Substitutions in a minibinder against a GreA/GreB C-terminal domain-containing protein

Target, a transcription elongation factor GreA/GreB C-terminal domain-containing protein: MKQRLYQLTELDVARLEKHAEHNPRFQTMLDTLLERADIVQPDTIKANVVTMNSQITLLDEATQEQATWTIVYPDAANLELGRLNVFSPVGMALLGTQRGQMVKVMQPSGAEKLMKVSAIVFQPEANGEYTR

Starting binder, 68 residues: RVYDLTSREENGKKTFVGKYKVGEDFYEIMATVDLKTGKAVYRVAPFNFSDFSPEDQEKIKETIKRNQ

Co-folded model of the target and the binder:
Amino acid sequence: MKQRLYQLTELDVARLEKHAEHNPRFQTMLDTLLERADIVQPDTIKANVVTMNSQITLLDEATQEQATWTIVYPDAANLELGRLNVFSPVGMALLGTQRGQMVKVMQPSGAEKLMKVSAIVFQPEANGEYTR
Amino acid sequence: RVYDLTSREENGKKTFVGKYKVGEDFYEIMATVDLKTGKAVYRVAPFNFSDFSPEDQEKIKETIKRNQ
């Protein structure tokens, strides 16, 4: 069986669909994500995949700056606490990627920036938290 | 345009959080203003504020100033 580069858990997909159910822009973003990902059970997803509520280190390739972010659903978004809304251009580009993967993200200016998930600081599934 | 702008004051600083719309996408922004000096630090996750166009940077700054 051919394995895609991206993985999502079945639970994360279900929750993302619920959050997007009345938002056409979110639905479009989610459809694009689902086209490129394998959907797996939470207890089988690779530990090096960015999942919902994962805490990661994100590296800007051009500047070598790094920062830690947690990928969250919209209601939990909080810039000051480092909680990044998954329904943003950068959030959608990161979800389902693997550690070390280079990701192109659209900057607010409309230009693309190359970023890398340099570390998975915490993945709920790798710590037995399958419904977090 | 800045949406859902909220703020709090703590220890002589006023912190604003909101969303800035570019096209169909929202970018979460934050500004921390030192009320003694009037200096502000602007952020957008996970980018730098300088990653906004100059025009958008000015629009954000004007909104923050109006709400101080």
């Amino acid at each position: 069986m051919k394995q895609r580069l991206y993985q999502l858990t079945e639970l994360d997909v279900a929750r993302l669909e619920k959050h997007a159910e009345h938002n056409p822009r979110f639905q479009t973003m989610l459809d694009t994500l689902l086209e490129r990902a394998d959907i797996v059970q939470p207890d089988t997803i690779k530990a090096n995949v960015v999942t919902m509520n994962s805490q990661i280190t994100l590296l800007d390739e051009a500047t070598q700056e790094q920062a830690t972010w947690t990928i969250v659903y919209p209601d939990a978004a909080n810039l000051e606490l480092g909680r990044l809304n998954v329904f943003s251009p950068v959030g959608m580009a990161l979800l389902g990627t693997q550690r070390g993967q280079m990701v192109k993200v659209m900057q607010p200016s409309g230009a693309e920036k190359l970023m890398k998930v340099s570390a998975i600081v915490f993945q709920p599934e790798a710590n037995g938290e399958y419904t977090r | 345009r800045v949406y859902d702008l909220t703020s709090r004051e703590e220890n002589g600083k006023k912190t604003f959080v909101g969303k800035y719309k570019v096209g169909e996408d929202f970018y979460e922004i934050m500004a921390t203003v030192d009320l003694k000096t009037g200096k502000a630090v602007y952020r957008v996750a996970p980018f730098n504020f300088s990653d906004f166009s100059p025009e958008d940077q000015e629009k954000i700054k004007e909104t923050i100033k109006r709400n101080q």

The site on the target includes a hydrophobic patch (L58, W69, L79, L84, V90, M115), a neighbouring surface formed by P89, Q107, P108 and S109, and the charged R25, E80 and K113. The binder meets the patch with loop residues 45 to 47 and the neighbouring surface with Y27, D51 and F52. Its D25, R8 and D51 form salt bridges with target R25, E80 and K113, respectively.

All structures and outcomes here are computed predictions, and none has been tested experimentally. Each step alters the binder and is compared with the baseline, the best design up to that point.

1. R8->Y + E24->D + D51->N is predicted to destabilize the complex severely. Tyrosine and asparagine remove the charges that pair with target E80 and K113, while aspartate shortens the side chain beside target R25. The lost salt bridges may be responsible, but the variant cannot be docked reliably, so its contacts are unknown.

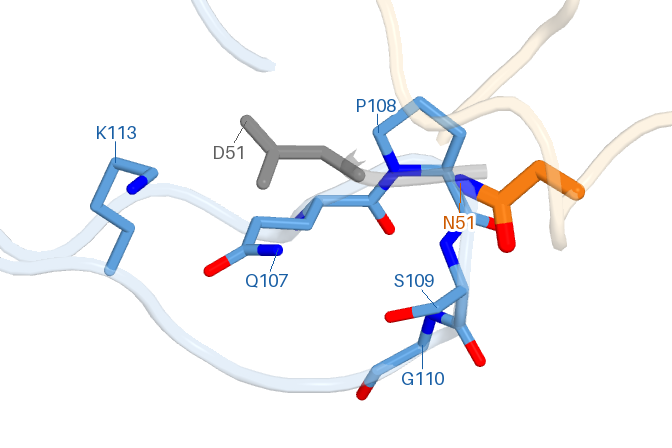
D51->N, overlaid on the baseline pose, near target Q107, S109 and K113, with the old side chain gray, the new one orange and target residues blue. Each close-up shows one of several predicted models, with close polar atoms joined by dashes; the text counts only contacts that most of the models share.

2. With Y27->I + E28->L, the modelled interaction gets much weaker. Both positions lie on the binder's fourth strand, where Y27 rests against target P89, Q107 and P108 and E28 grazes A77, L79 and N85. Aromatic rings stack well on prolines, which isoleucine may not reproduce, though the new pose is too uncertain to tell.

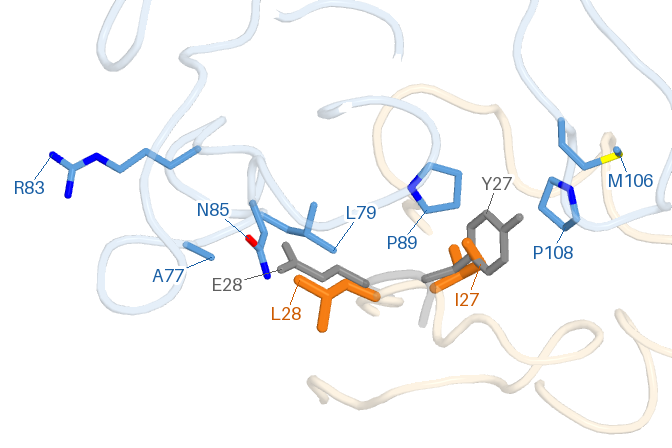
Y27->I + E28->L near target L79, N85, P89 and P108.

3. R8->S + F47->M + N48->R brings a large predicted loss of stability and leaves the binder's placement unresolved. Serine gives up the charge facing target E80, and flexible methionine replaces a ring lodged among V90, V105, Q107, P108 and K113. Arginine could in principle pair with target E65, which N48 only brushes, but any benefit is hidden.

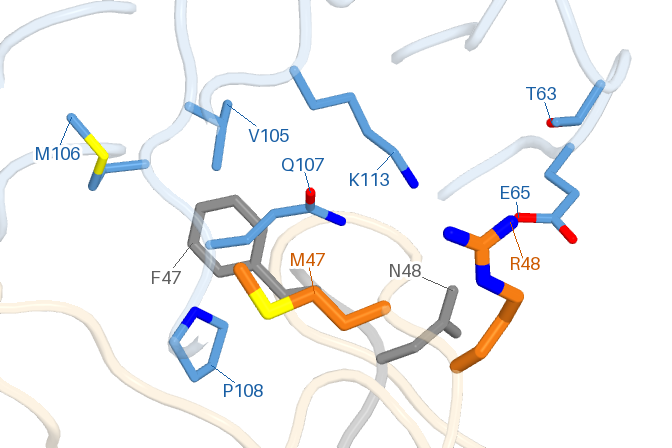
F47->M + N48->R near target E65, V105 and P108.

4. A45->I + F47->I + F52->L is predicted to destabilize the complex strongly. Binder A45 sits against target W69 and L79, and F52 against P108. All the replacements are hydrophobic, so shape may be the issue, with added bulk at 45 and both rings gone. No dependable pose emerges to check this.

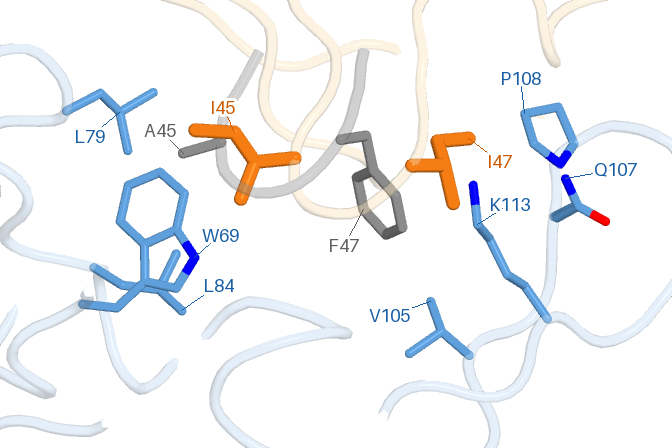
A45->I + F47->I near target W69, L79, V105 and P108.

5. For E24->Y + Y27->W + D51->S, the modelled interaction is far weaker, with no trustworthy geometry. The changes remove an acid beside target R25, enlarge the ring against P89 and P108, and forfeit the salt bridge to K113. Crowding and lost charge pairing are both plausible causes.

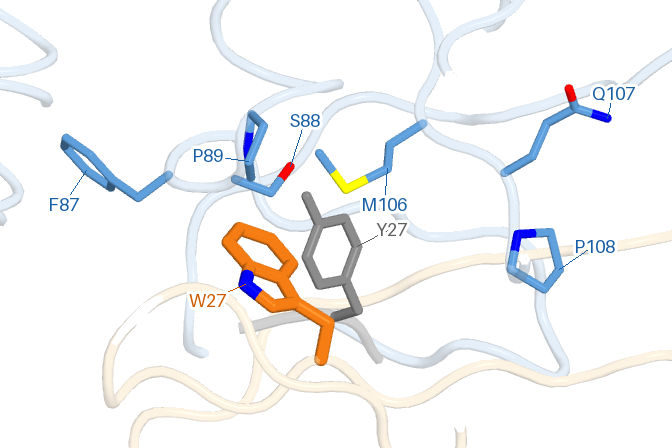
Y27->W near target P89, Q107 and P108.

6. Y27->R + D51->L sharply lowers the predicted stability, and the binder finds no convincing position. Arginine brings charge to the target's nonpolar prolines. Leucine can neither hydrogen-bond to target Q107 through its side chain nor pair with K113, so both replacements appear mismatched to their surroundings.

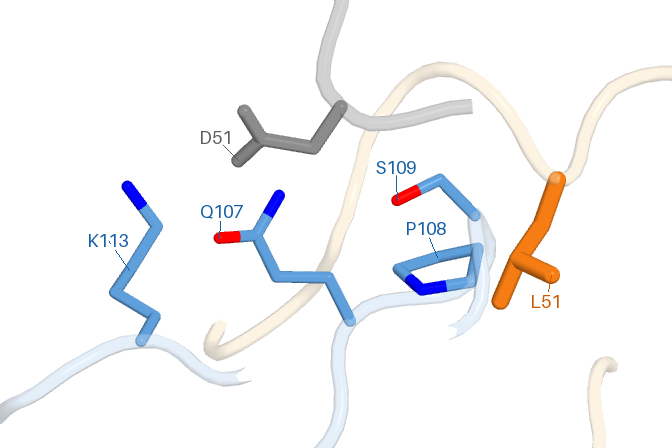
D51->L, overlaid on the baseline pose, near target Q107, S109 and K113.

7. Y27->H + E28->Q makes the modelled interaction much weaker. Histidine offers target P89 and P108 a smaller, more polar ring, and glutamine neutralizes the acid near L79 and N85. The pose is unreliable, and neither substitution can be blamed separately.

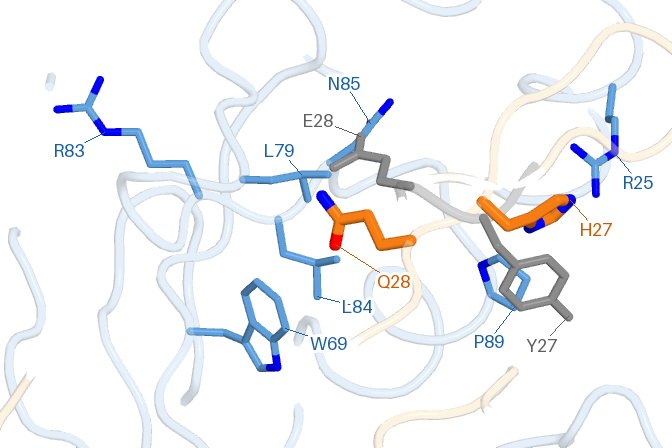
Y27->H + E28->Q near target L79, R83, N85 and P89.

8. P46->L + S53->A is predicted to destabilize the complex heavily. Binder P46 nestles among target L58, W69, V90 and M115, whereas S53 only skims S109. Leucine may be too large for that hollow, an inference the poorly defined complex cannot confirm.

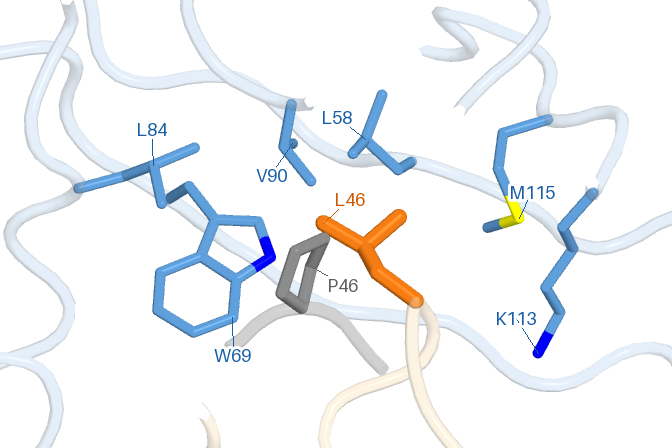
P46->L near target L58, W69, V90 and M115.

9. V17->L + P46->A is predicted to stabilize the complex. On the binder's third strand, L17 just reaches target N78, L79 and E80, where valine had no steady contact. A46 keeps target V90 and trades L58, W69 and M115 for L84, suggesting that a small residue seats the loop differently. Binder M30 gains target L79, while A45 loses it and D51 loses its hydrogen bond to Q107. The credit cannot be divided, and both substitutions enter the baseline.

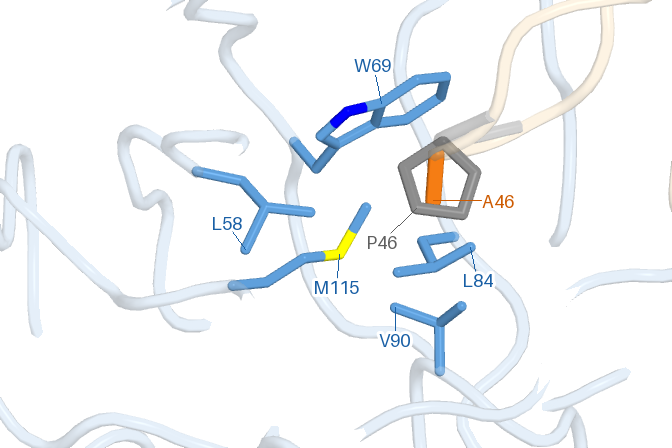
P46->A near target L58, W69, L84 and V90.

10. With E28->Q + V44->A + F47->L, the modelled interaction weakens greatly. Binder E28 and V44 have only glancing contacts around target L79, while F47 spans V90, V105, Q107, P108, K113 and M115. No credible pose results, and the old contacts alone do not identify the cause.

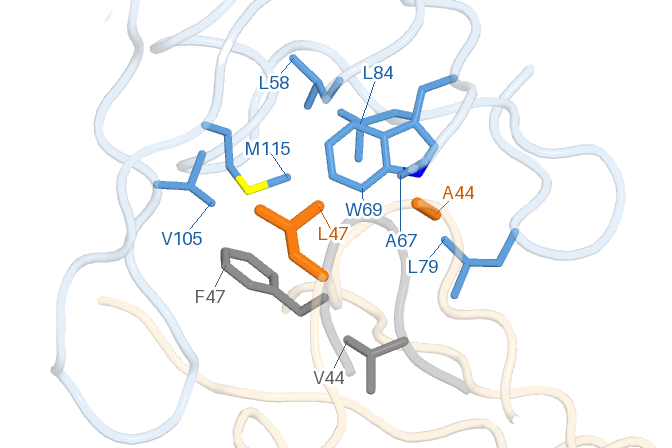
V44->A + F47->L near target W69, L79, V105 and M115.

11. R1->M + F26->P + E28->Q makes the modelled interaction stronger. Unlike glutamate, Q28 settles against target L79, L84 and N85 and hydrogen-bonds to the backbone of R83 and N85. A neutral amide both donates and accepts hydrogen bonds and is easier to bury than an acid, which probably helps. Binder P26 meets target S88 more closely than phenylalanine did, and position 1 stays out of steady contact. Binder A45 recovers target L79 as A46 loses L84. All three substitutions are carried forward.

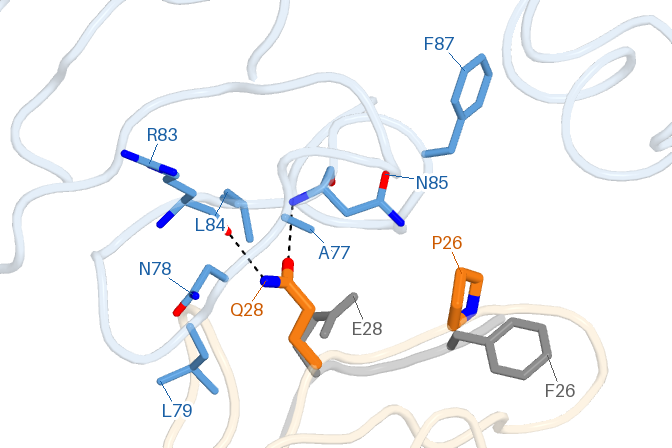
F26->P + E28->Q near target L79, R83, L84 and N85.

12. L17->F + Q28->E + V44->A is predicted to destabilize the complex substantially. F17 still lies against target E80, and A44 stays at the edge of L79. The clearest difference is at 28, where glutamate loses the close fit and the backbone hydrogen bonds to target R83 and N85. This supports the amide's value without isolating it.

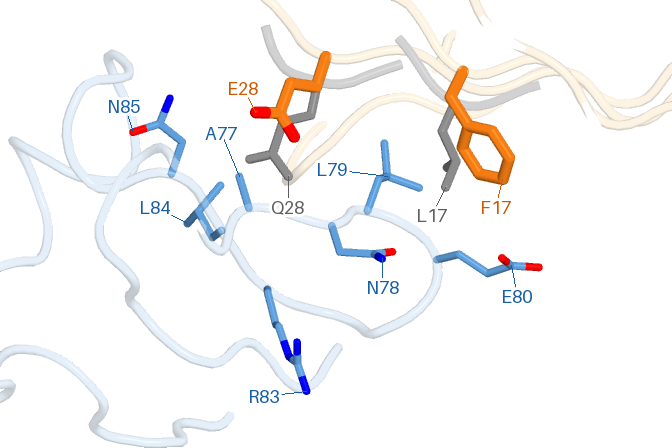
L17->F + Q28->E near target L79, E80, R83 and N85.

13. R8->P + R43->Y + A45->L causes a steep fall in predicted stability, and the docking becomes uncertain. Proline removes the salt bridge to target E80 and may distort the binder's second strand. Tyrosine and leucine could crowd target L79, which R43 and A45 already contact.

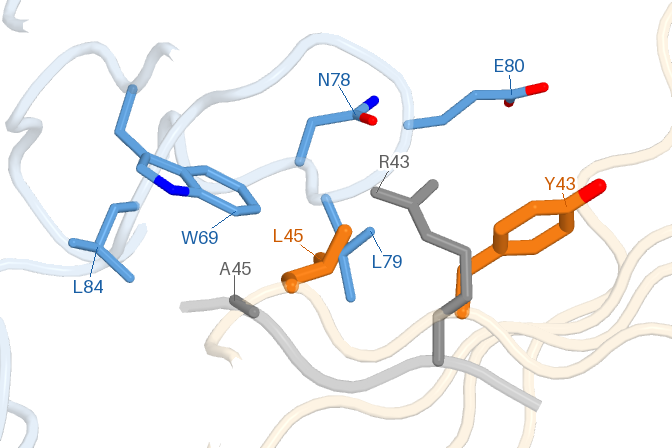
R43->Y + A45->L, overlaid on the baseline pose, near target W69 and L79.

14. Under R8->Q + N48->S + F52->L, the modelled interaction gets weaker. Q8 lets go of target E80 and S48 of E65, while L52 preserves the contact with P108. Binder D51 regains its hydrogen bond to target Q107 but loses its backbone bond to S109. The missing E80 salt bridge is a likely contributor.

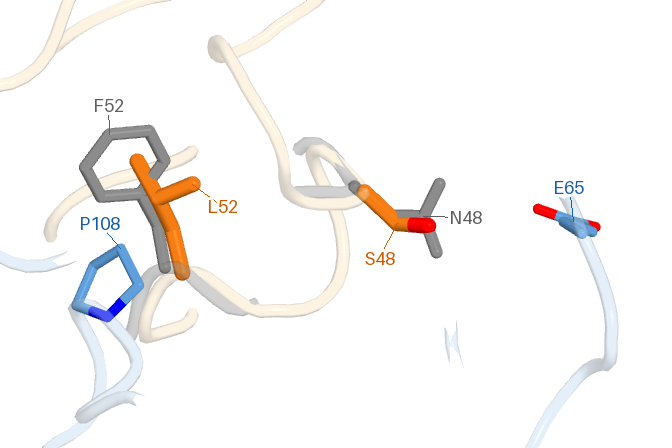
N48->S + F52->L near target E65 and P108.

15. R43->L + S53->E is predicted to destabilize the complex markedly. Leucine replaces a long, charged side chain lying against target L79, and glutamate adds charge beside S109. Leucine would seem compatible with L79, and with the pose in doubt the contacts offer no explanation.

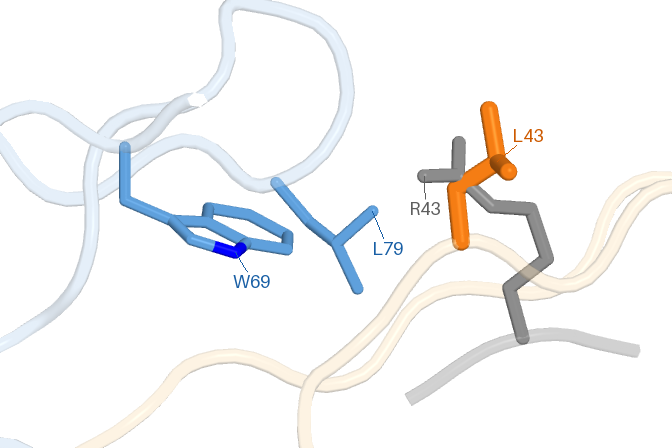
R43->L, overlaid on the baseline pose, near target W69 and L79.

16. R8->H + Q28->S + I29->W leaves the modelled interaction far weaker. H8 retains a hydrogen bond to target E80 in place of the salt bridge, and W29, despite its size, only grazes L79. S28 loses the backbone bonds to target R83 and N85, presumably because it is too short. Binder A45 also loses target L79, though R43 gains W69.

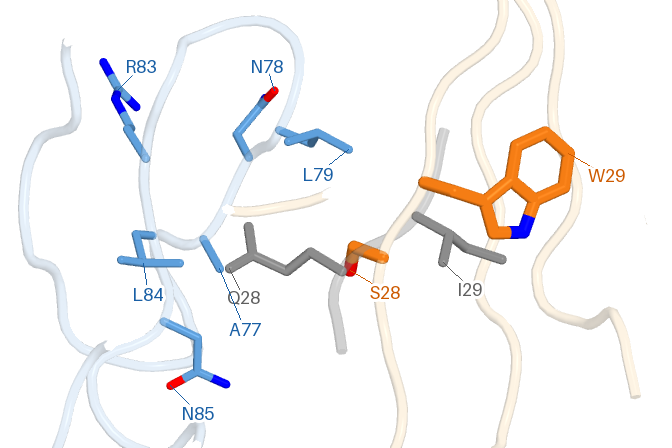
Q28->S + I29->W near target L79, R83 and N85.

17. Y27->L + N48->K is predicted to destabilize the complex. L27 still contacts target P89 and P108, and K48 forms a new salt bridge with E65. However, binder Q28 loosens against target L84 and N85, and P26 against S88. An exposed salt bridge may be worth little, and leucine may cover the prolines less well than tyrosine.

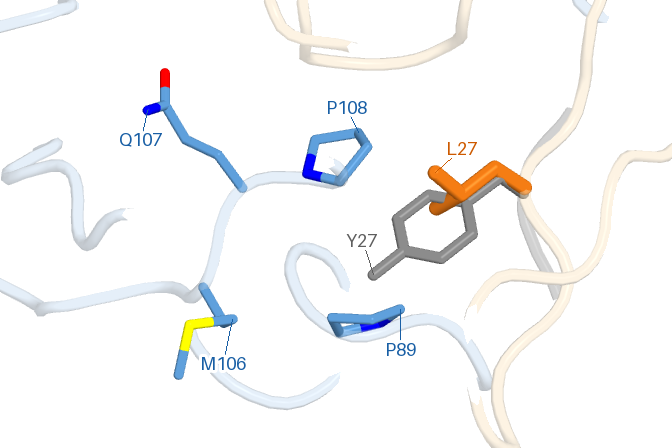
Y27->L near target P89, Q107 and P108.

18. With V44->A + F47->L, the modelled interaction gets stronger. L47 keeps only target V90 and P108 from the ring's contacts, and A44 lightly touches W69 and L79. Binder A46 gains target W69 and L84, so the smaller neighbours may let the loop sit closer. Binder Q28 and P26 lose the same contacts as in step 17, so those losses need not be costly. This design differs from the step 10 variant only by R1->M + F26->P, which shows how much the background matters. Both new substitutions are kept.

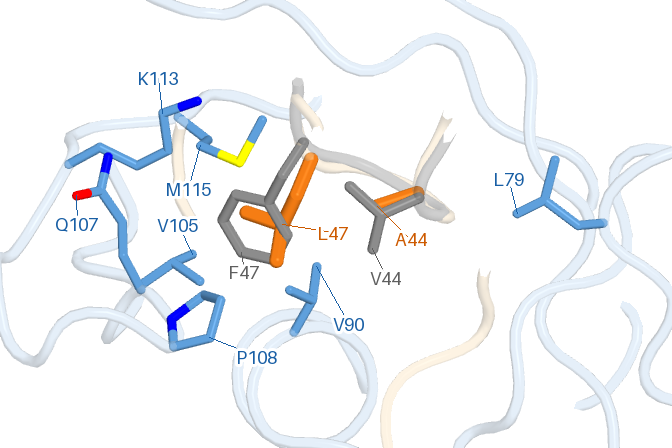
V44->A + F47->L near target L79, V90, V105 and P108.

The best design overall comes from step 18 and carries R1->M + V17->L + F26->P + E28->Q + V44->A + P46->A + F47->L. Its modelled interaction is far stronger than that of the starting binder, and its interface is predicted with confidence.

Final binder: MVYDLTSREENGKKTFLGKYKVGEDPYQIMATVDLKTGKAVYRAAALNFSDFSPEDQEKIKETIKRNQ

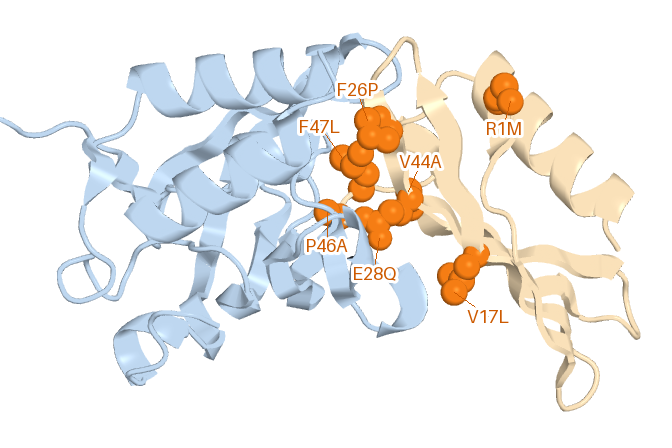
The final complex, with the target pale blue, the binder pale orange and side chains that differ from the start as orange spheres.

For this target, the predictions favor a compact hydrophobic loop: alanines at binder positions 45 and 46 against target W69, L79, L84 and V90, followed by leucine at 47 when M1 and P26 are present. They favor glutamine at 28 for the target backbone at R83 and N85, tyrosine at 27 across P89 and P108, and L17 and M30 beside E80. Binder R8 and D51 are worth keeping for target E80 and K113, with D51 also bonding to Q107 and S109. The binder's D25 salt bridge to target R25 persists but is never varied.

The predictions argue against bulky residues at 45 or 46, an acid or a short side chain at 28, and replacing R8, Y27, R43 or D51. Every step combines substitutions, so these preferences for individual positions remain inferences.